Nanobody mutations against a Ferrimonas FAD/FMN-containing dehydrogenase

A helix glutamate, lying near an exposed strand, marked the site where a 125-residue nanobody was modelled on an FAD/FMN-containing dehydrogenase from Ferrimonas. All structures and mutation effects described here came from computation, not experiment.

Target sequence: MKKYLVAAALSAATVFPAAALEMGQPLPYLTLEDQHGGAHSLTGNVHTLLFTRDKGGSDVASAALDGVEQAQLEAKQVVYVADISIMPSIITSMFALPKMRKQPWLTLMDDKGDATANFPHQTNEVTMVRFENGNVADIQYFSDGAELKTALAL

Starting nanobody: QVQLVESGGGLVQTGGSLRLSCAASGRTFSTLVIGWFRQAPGKEREFVSSISAGGIIVFYANSVKGRFTISRDNAKNTVYLQMNSLKAEDTAVYYCAARENAFGTFSKPSEADYWGQGTQVTVSS

Modelled complex:
Amino acid sequence: MKKYLVAAALSAATVFPAAALEMGQPLPYLTLEDQHGGAHSLTGNVHTLLFTRDKGGSDVASAALDGVEQAQLEAKQVVYVADISIMPSIITSMFALPKMRKQPWLTLMDDKGDATANFPHQTNEVTMVRFENGNVADIQYFSDGAELKTALAL
Amino acid sequence: QVQLVESGGGLVQTGGSLRLSCAASGRTFSTLVIGWFRQAPGKEREFVSSISAGGIIVFYANSVKGRFTISRDNAKNTVYLQMNSLKAEDTAVYYCAARENAFGTFSKPSEADYWGQGTQVTVSS
């Protein structure tokens, strides 16, 4: 009888890290649709990622971005991602999407909540993630739009 | 006025690689959304890839995702298309296109404001 332990026990389990934004981790690969139905993949050129998971957070983000256009976000390499999965789809289609389509910035949406499930968040706040050399260097939370706008230098 | 000039096309074997360049002149390059389109004989011009003005978001046609990479170098006023694992169906004239006063990416030929003259890519077995 051959005693074979397959050496596969030494393959580091390629435990793919959960797609999380943690200190020192790179921005995970994401392809999300904006409010106009355009699909986009994030690149390593993102310097700041804003994330919201609920209406309170999205209200803070909207207040911070009031008067801001996407061209300004591109110039500062800021992207806004929103998990909208907790909202019933009829509310999304009837109220949220029409409102977002009037905004002069892009919101990249996680419809199902799967892509951003492991993103850091606080209820009624915006998560602001800063990247250096493609890796997470700072994570902050904002409950006030004016403070967030100042932090973005907008 | 923006002028776009493609280069880097040529003949390559299946499985090979090419890098296309799109050099832009005339207006501020960093405010343009840039895309690549291609047209094979007897077919409509089709979307390949595009990149936002800040380079923070990109979009790929499903047929090229994972094989092609779009990038930009604003200091050189140039967008690149790195094409790897080339297939016979990638044979086409490749066109660079630009859209002014836009954000995000674009994927329809009708959305482009400027077009280059094209560069031929031929993939042989």

Numbering ran sequentially along each chain, not by an antibody scheme. The target's glutamate, E74, formed hydrogen bonds with S52 and the G54 backbone in the nanobody's CDR2. Further along that loop, I56 and V58 paired backbone to backbone with target T43 and S41. In CDR3, F103 rested against target Q70 and L106, and T105 hydrogen-bonded to target H40. Each round mutated the best design so far, called the reference.

Round 1 combined S52D, I57H and F103H and was predicted to destabilize the complex greatly. The variant could not be placed reliably on the target. Aspartate may have been repelled by target E74, while the histidines offered more polar surfaces where I57 had met target H40 and F103 had met Q70 and L106.

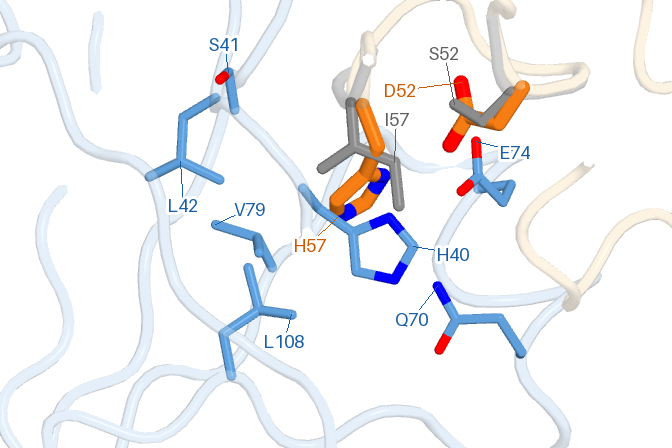
I57H and S52D laid onto the reference pose near target H40 and E74, with old side chains gray, new ones orange and target residues blue. In every panel, a dashed line is a polar contact in that particular model; the discussion ignores those that don't recur across predictions.

In round 2, G54P and G55K were expected to give a much weaker binder. The glycine backbones had hydrogen-bonded to target E74 and Q77, and to T43 and N45, respectively, and no dependable binding mode remained. Proline lacks an amide hydrogen and restricts the backbone, which may have disrupted this turn.

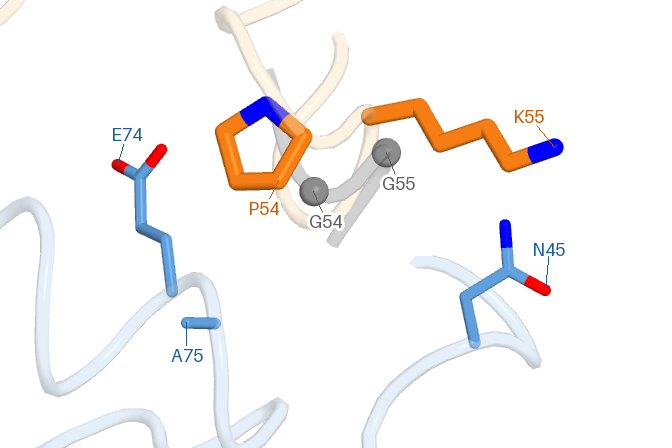
G54P and G55K beside target N45, E74 and A75.

Round 3 brought together G55K, F103K and G104V, with predicted destabilization of the complex. K55 kept the backbone bond to target T43 but only leaned against N45. V104 touched target L106, whereas K103 lost the phenylalanine's contacts with Q70 and L106. Either loss could have outweighed the valine's added packing.

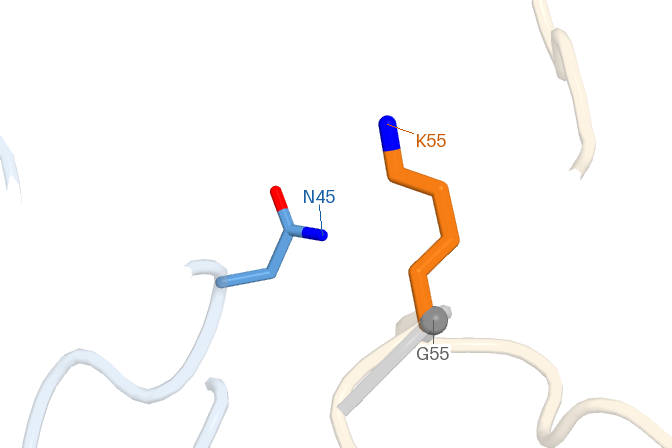
G55K next to target N45.

With I57L and S110E, round 4 was expected to yield a stronger binder, which became the reference. L57 lay against target H40 as isoleucine had, and position 110 made no lasting contact in either form. Leucine's different branching may have fitted better, but the mutations were not tested separately.

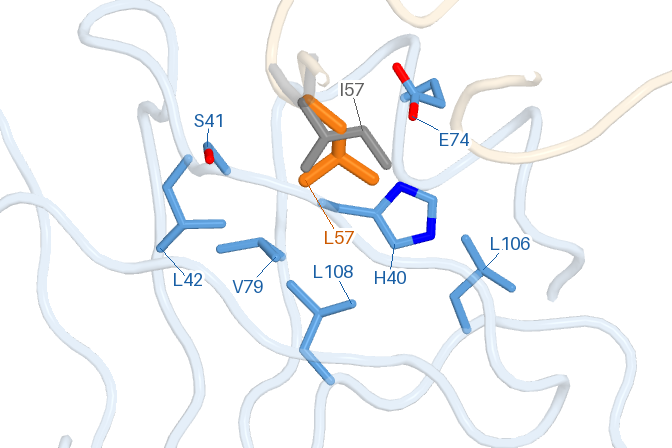
I57L among target H40, L42, V79 and L108.

L57G and V58H, in round 5, were predicted to destabilize the complex severely, and the model's placement became uncertain. Glycine removed the side chain that had covered target H40. Histidine replaced a strand-favoring valine that had paired with target S41 and touched T43, so the backbone pairing may also have suffered.

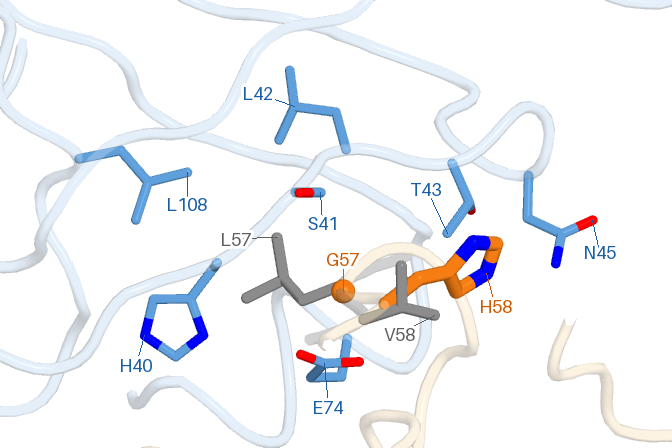
L57G and V58H laid onto the reference pose by target H40, S41 and T43.

Round 6 tested D113N, which left predicted stability essentially unchanged. Neither the aspartate nor the asparagine engaged the target consistently, so this CDR3 charge seemed unimportant to the interface. The mutation was not kept.

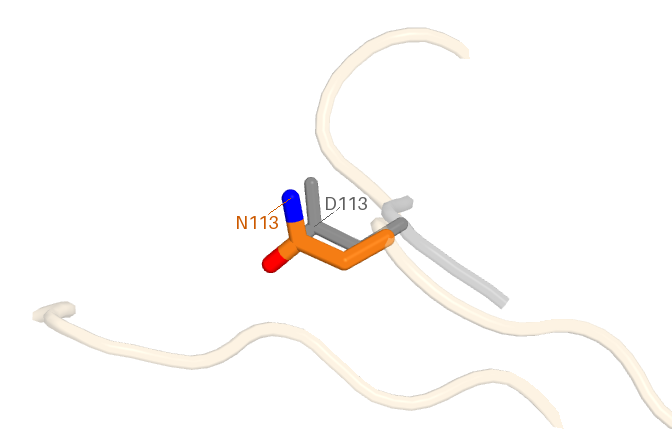
D113N, with no target residue near enough to draw.

The round 7 variant, carrying L57I and A102F, was expected to be a far weaker binder. I57 still touched target H40, and F102, like the alanine before it, had no steady partner. Undoing the leucine or adding bulk to CDR3 could have contributed, but the contacts did not explain so large a drop.

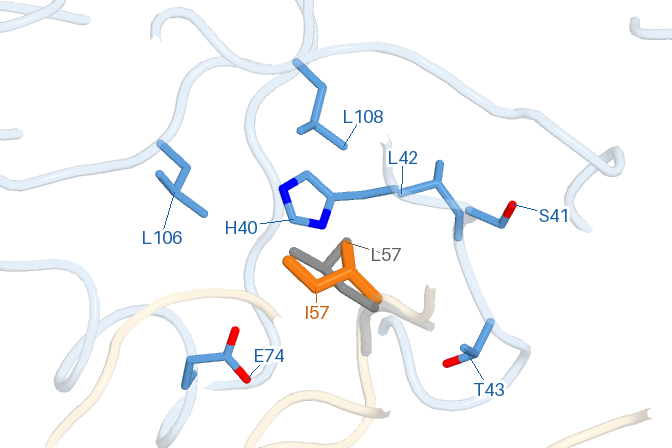
L57I near target H40, L42 and L106.

A53P, in round 8, was predicted neither to stabilize nor to destabilize the complex appreciably. Proline settled against target E74, which alanine had only grazed. The loop apparently accommodated the ring here, but the extra contact brought no clear benefit, and A53 stayed.

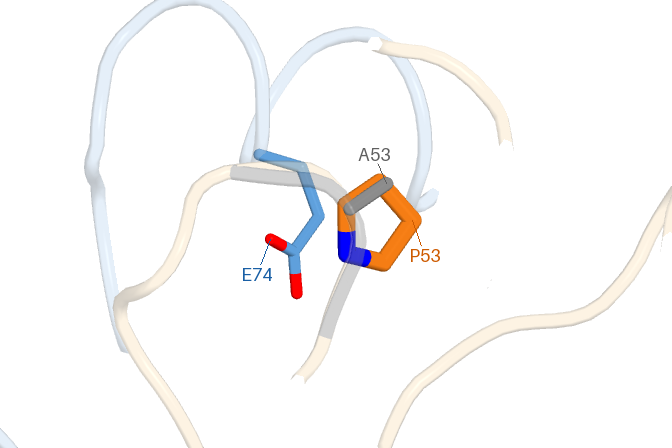
A53P beside target E74.

Round 9 paired S52E with T105I and was predicted to destabilize the complex sharply. The original hydroxyl residues had hydrogen-bonded to target E74 and H40, respectively, and the variant found no convincing orientation. As in round 1, an acid facing E74 was a plausible cause, though not an isolated one.

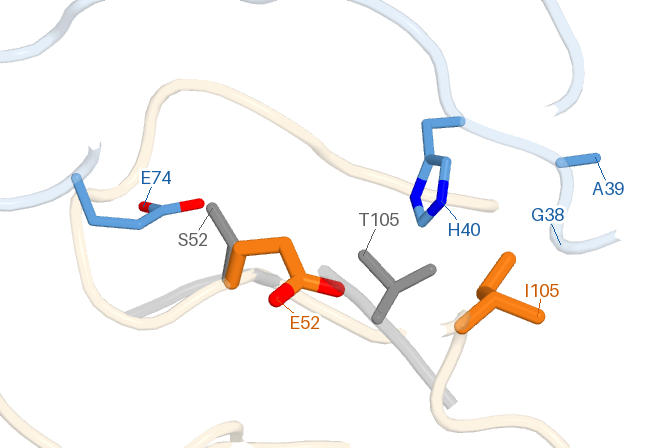
T105I and S52E laid onto the reference pose near target A39, H40 and E74.

S52H and I56K were expected to make the round 10 design a much weaker binder, and its position on the target was unresolved. I56 had nestled among target N45, V46, E74 and Q77. Lysine there may have carried a cost for burying charge, while histidine may have been too large to replace serine beside E74.

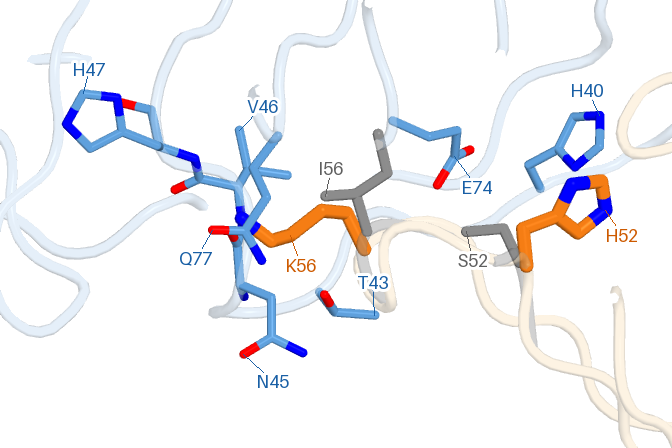
I56K and S52H laid onto the reference pose near target V46, E74 and Q77.

For G54L, L57S and T105V in round 11, the prediction was a strongly destabilized complex, with no trustworthy geometry. Leucine may have crowded the turn where G54 had bonded to target E74 and Q77. The other mutations shrank one partner of target H40 and removed the hydroxyl from another.

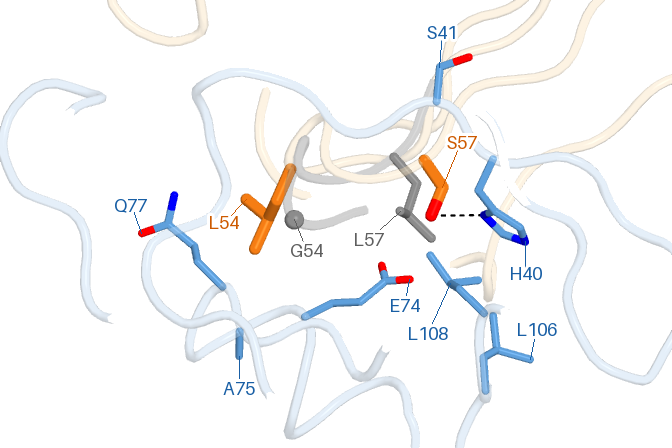
L57S and G54L with target H40, E74 and Q77.

Round 12 introduced T105R alone, which was predicted to stabilize the complex and was carried forward. Arginine traded threonine's hydrogen bond to target H40 for packing along G38 and H40. Elsewhere, nanobody A53, L57 and A102 gained contacts with target E74, L42 and A71, respectively. The longer side chain probably covered more of the strand and helped both loops seat more closely.

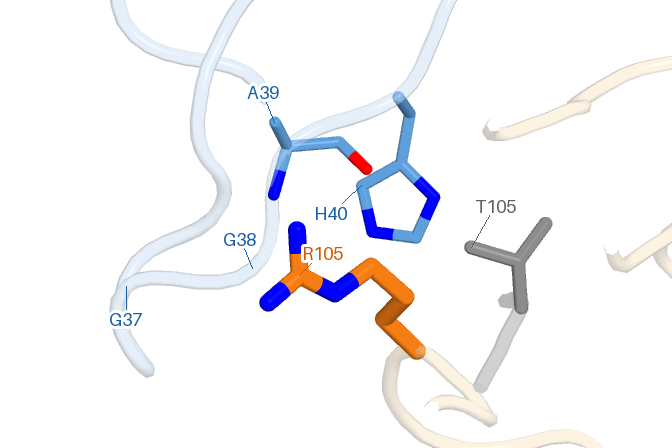
T105R alongside target G37, G38, A39 and H40.

In round 13, I56L, L57A and F59V produced what was expected to be a far weaker binder, with no reliable docking arrangement. All three positions stayed hydrophobic, which suggested that size and shape mattered too. Alanine and valine offered less surface to target H40, L42 and A39, and leucine altered the branching next to target V46.

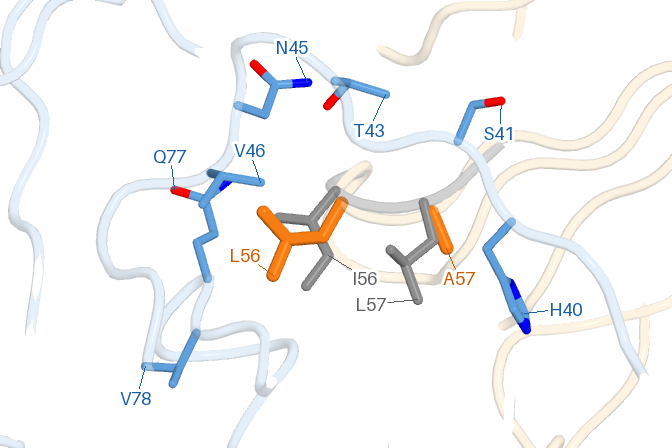
I56L and L57A laid onto the reference pose by target H40, T43 and V46.

Round 14 tried A102H, expected to give neither a stronger nor a weaker binder. Histidine lost alanine's contact with target A71, and nanobody F103 lost one with target H36. Those contacts thus appeared dispensable, and the reference stood.

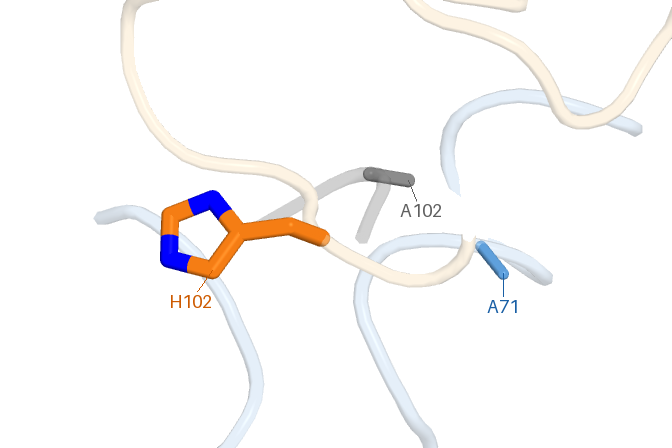
A102H near target A71.

I34M, R99S and E100R, tested in round 15, were together predicted to stabilize the complex, and all entered the reference. None of these positions held a steady target contact before or after. Nanobody R105 gained a hydrogen bond to the backbone of target A39, while A53 and A102 drew away from target E74 and A71. An indirect adjustment of the loops seemed likely, with no single mutation identifiable as the cause.

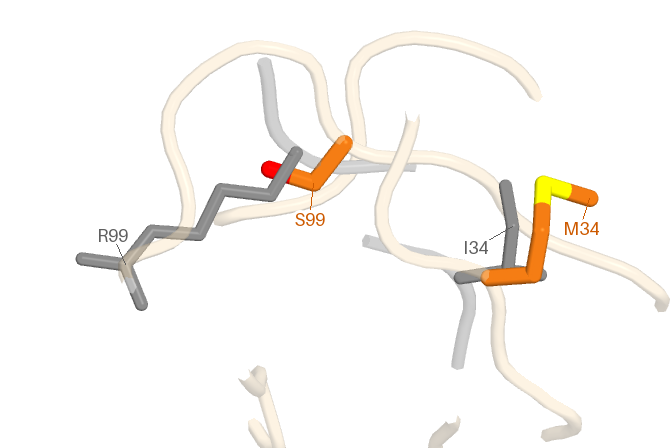
I34M and R99S, with no target residue close enough to show.

Round 16 applied L57P, F103I and G104A, which were predicted to destabilize the complex heavily and left the binding mode undefined. F103 had spread across target H36, Q70, P104, W105 and L106, a patch that isoleucine probably could not span. Proline may have distorted the strand where L57 met target H40 and L42, and alanine added bulk where G104 had skimmed target H40 and L106.

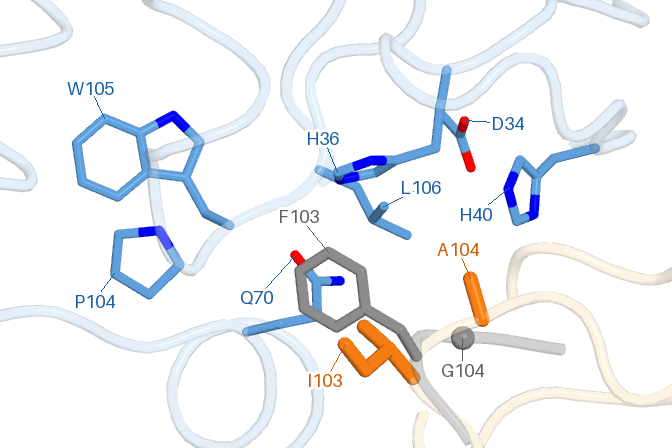
F103I and G104A laid onto the reference pose near target H36, Q70, W105 and L106.

With S52F, I56Y and L57I, the round 17 design was expected to be a much weaker binder. No credible complex emerged. Aromatic rings may have overfilled the spaces that S52 and I56 had occupied beside target E74 and V46, while L57I again changed the shape presented to target H40 and L42.

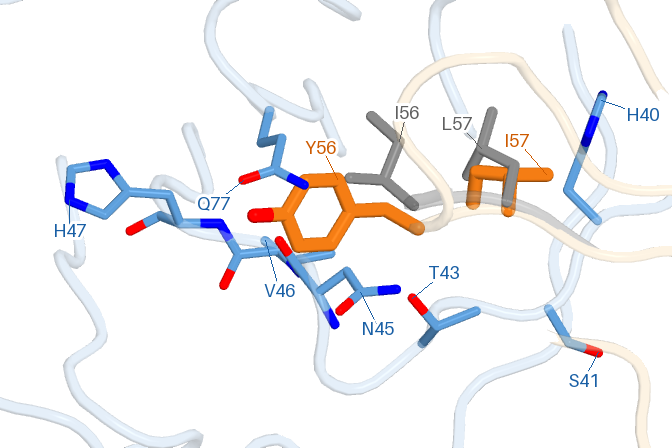
I56Y and L57I laid onto the reference pose by target H40, V46 and Q77.

In round 18, F59P by itself was predicted to destabilize the complex greatly, and the nanobody could not be positioned with confidence. It removed the ring that had rested on target A39. Proline may also have bent the backbone beside nanobody V58, upsetting its pairing with target S41.

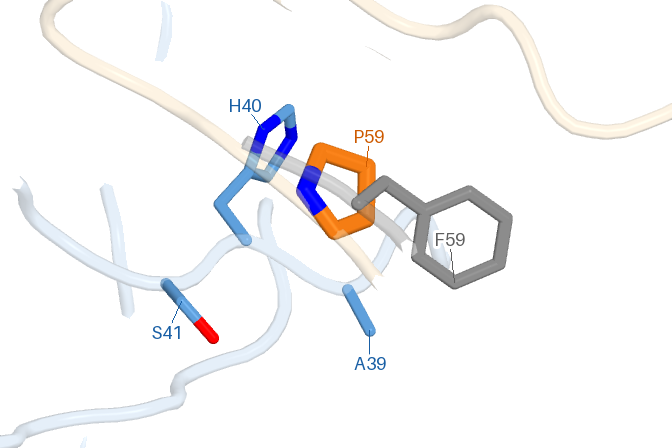
F59P beside target A39, H40 and S41.

The best design was the round 15 reference, carrying I34M, I57L, R99S, E100R, T105R and S110E. It was expected to be a far stronger binder than the starting nanobody.

Final nanobody: QVQLVESGGGLVQTGGSLRLSCAASGRTFSTLVMGWFRQAPGKEREFVSSISAGGILVFYANSVKGRFTISRDNAKNTVYLQMNSLKAEDTAVYYCAASRNAFGRFSKPEEADYWGQGTQVTVSS

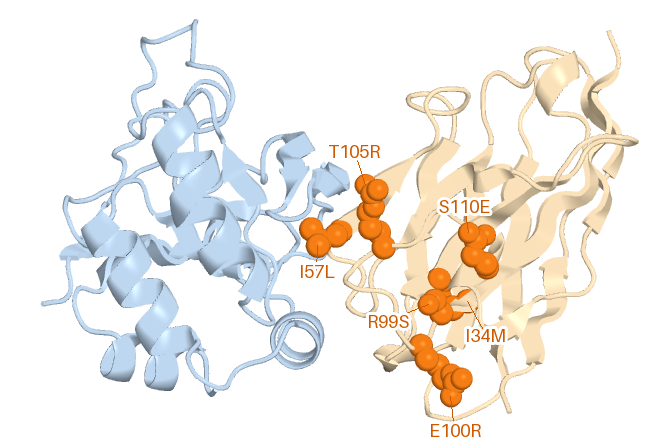
The final complex, with the target pale blue, the nanobody pale orange and side chains that differ from the start as orange spheres.

Overall, the predictions favored a CDR2 that paired its backbone with target S41 and T43 and presented hydrophobic side chains of the appropriate shape: I56 toward target V46, L57 toward H40 and L42, V58 along the strand, and F59 on A39. Beside target E74, they favored a small, neutral hydrogen-bonding residue, S52, with glycines at nanobody positions 54 and 55. In CDR3, they favored aromatic F103 on the patch around target W105 and L106, and long R105 reaching across target H40 to the A39 backbone, possibly aided by mutations outside the interface.

The changes to avoid, by the same predictions, were proline at nanobody position 59 and, less certainly because they came in combinations, acidic or bulky residues at 52, replacement of the turn glycines, I56 or V58, small residues or proline at 57, and loss of phenylalanine at 103.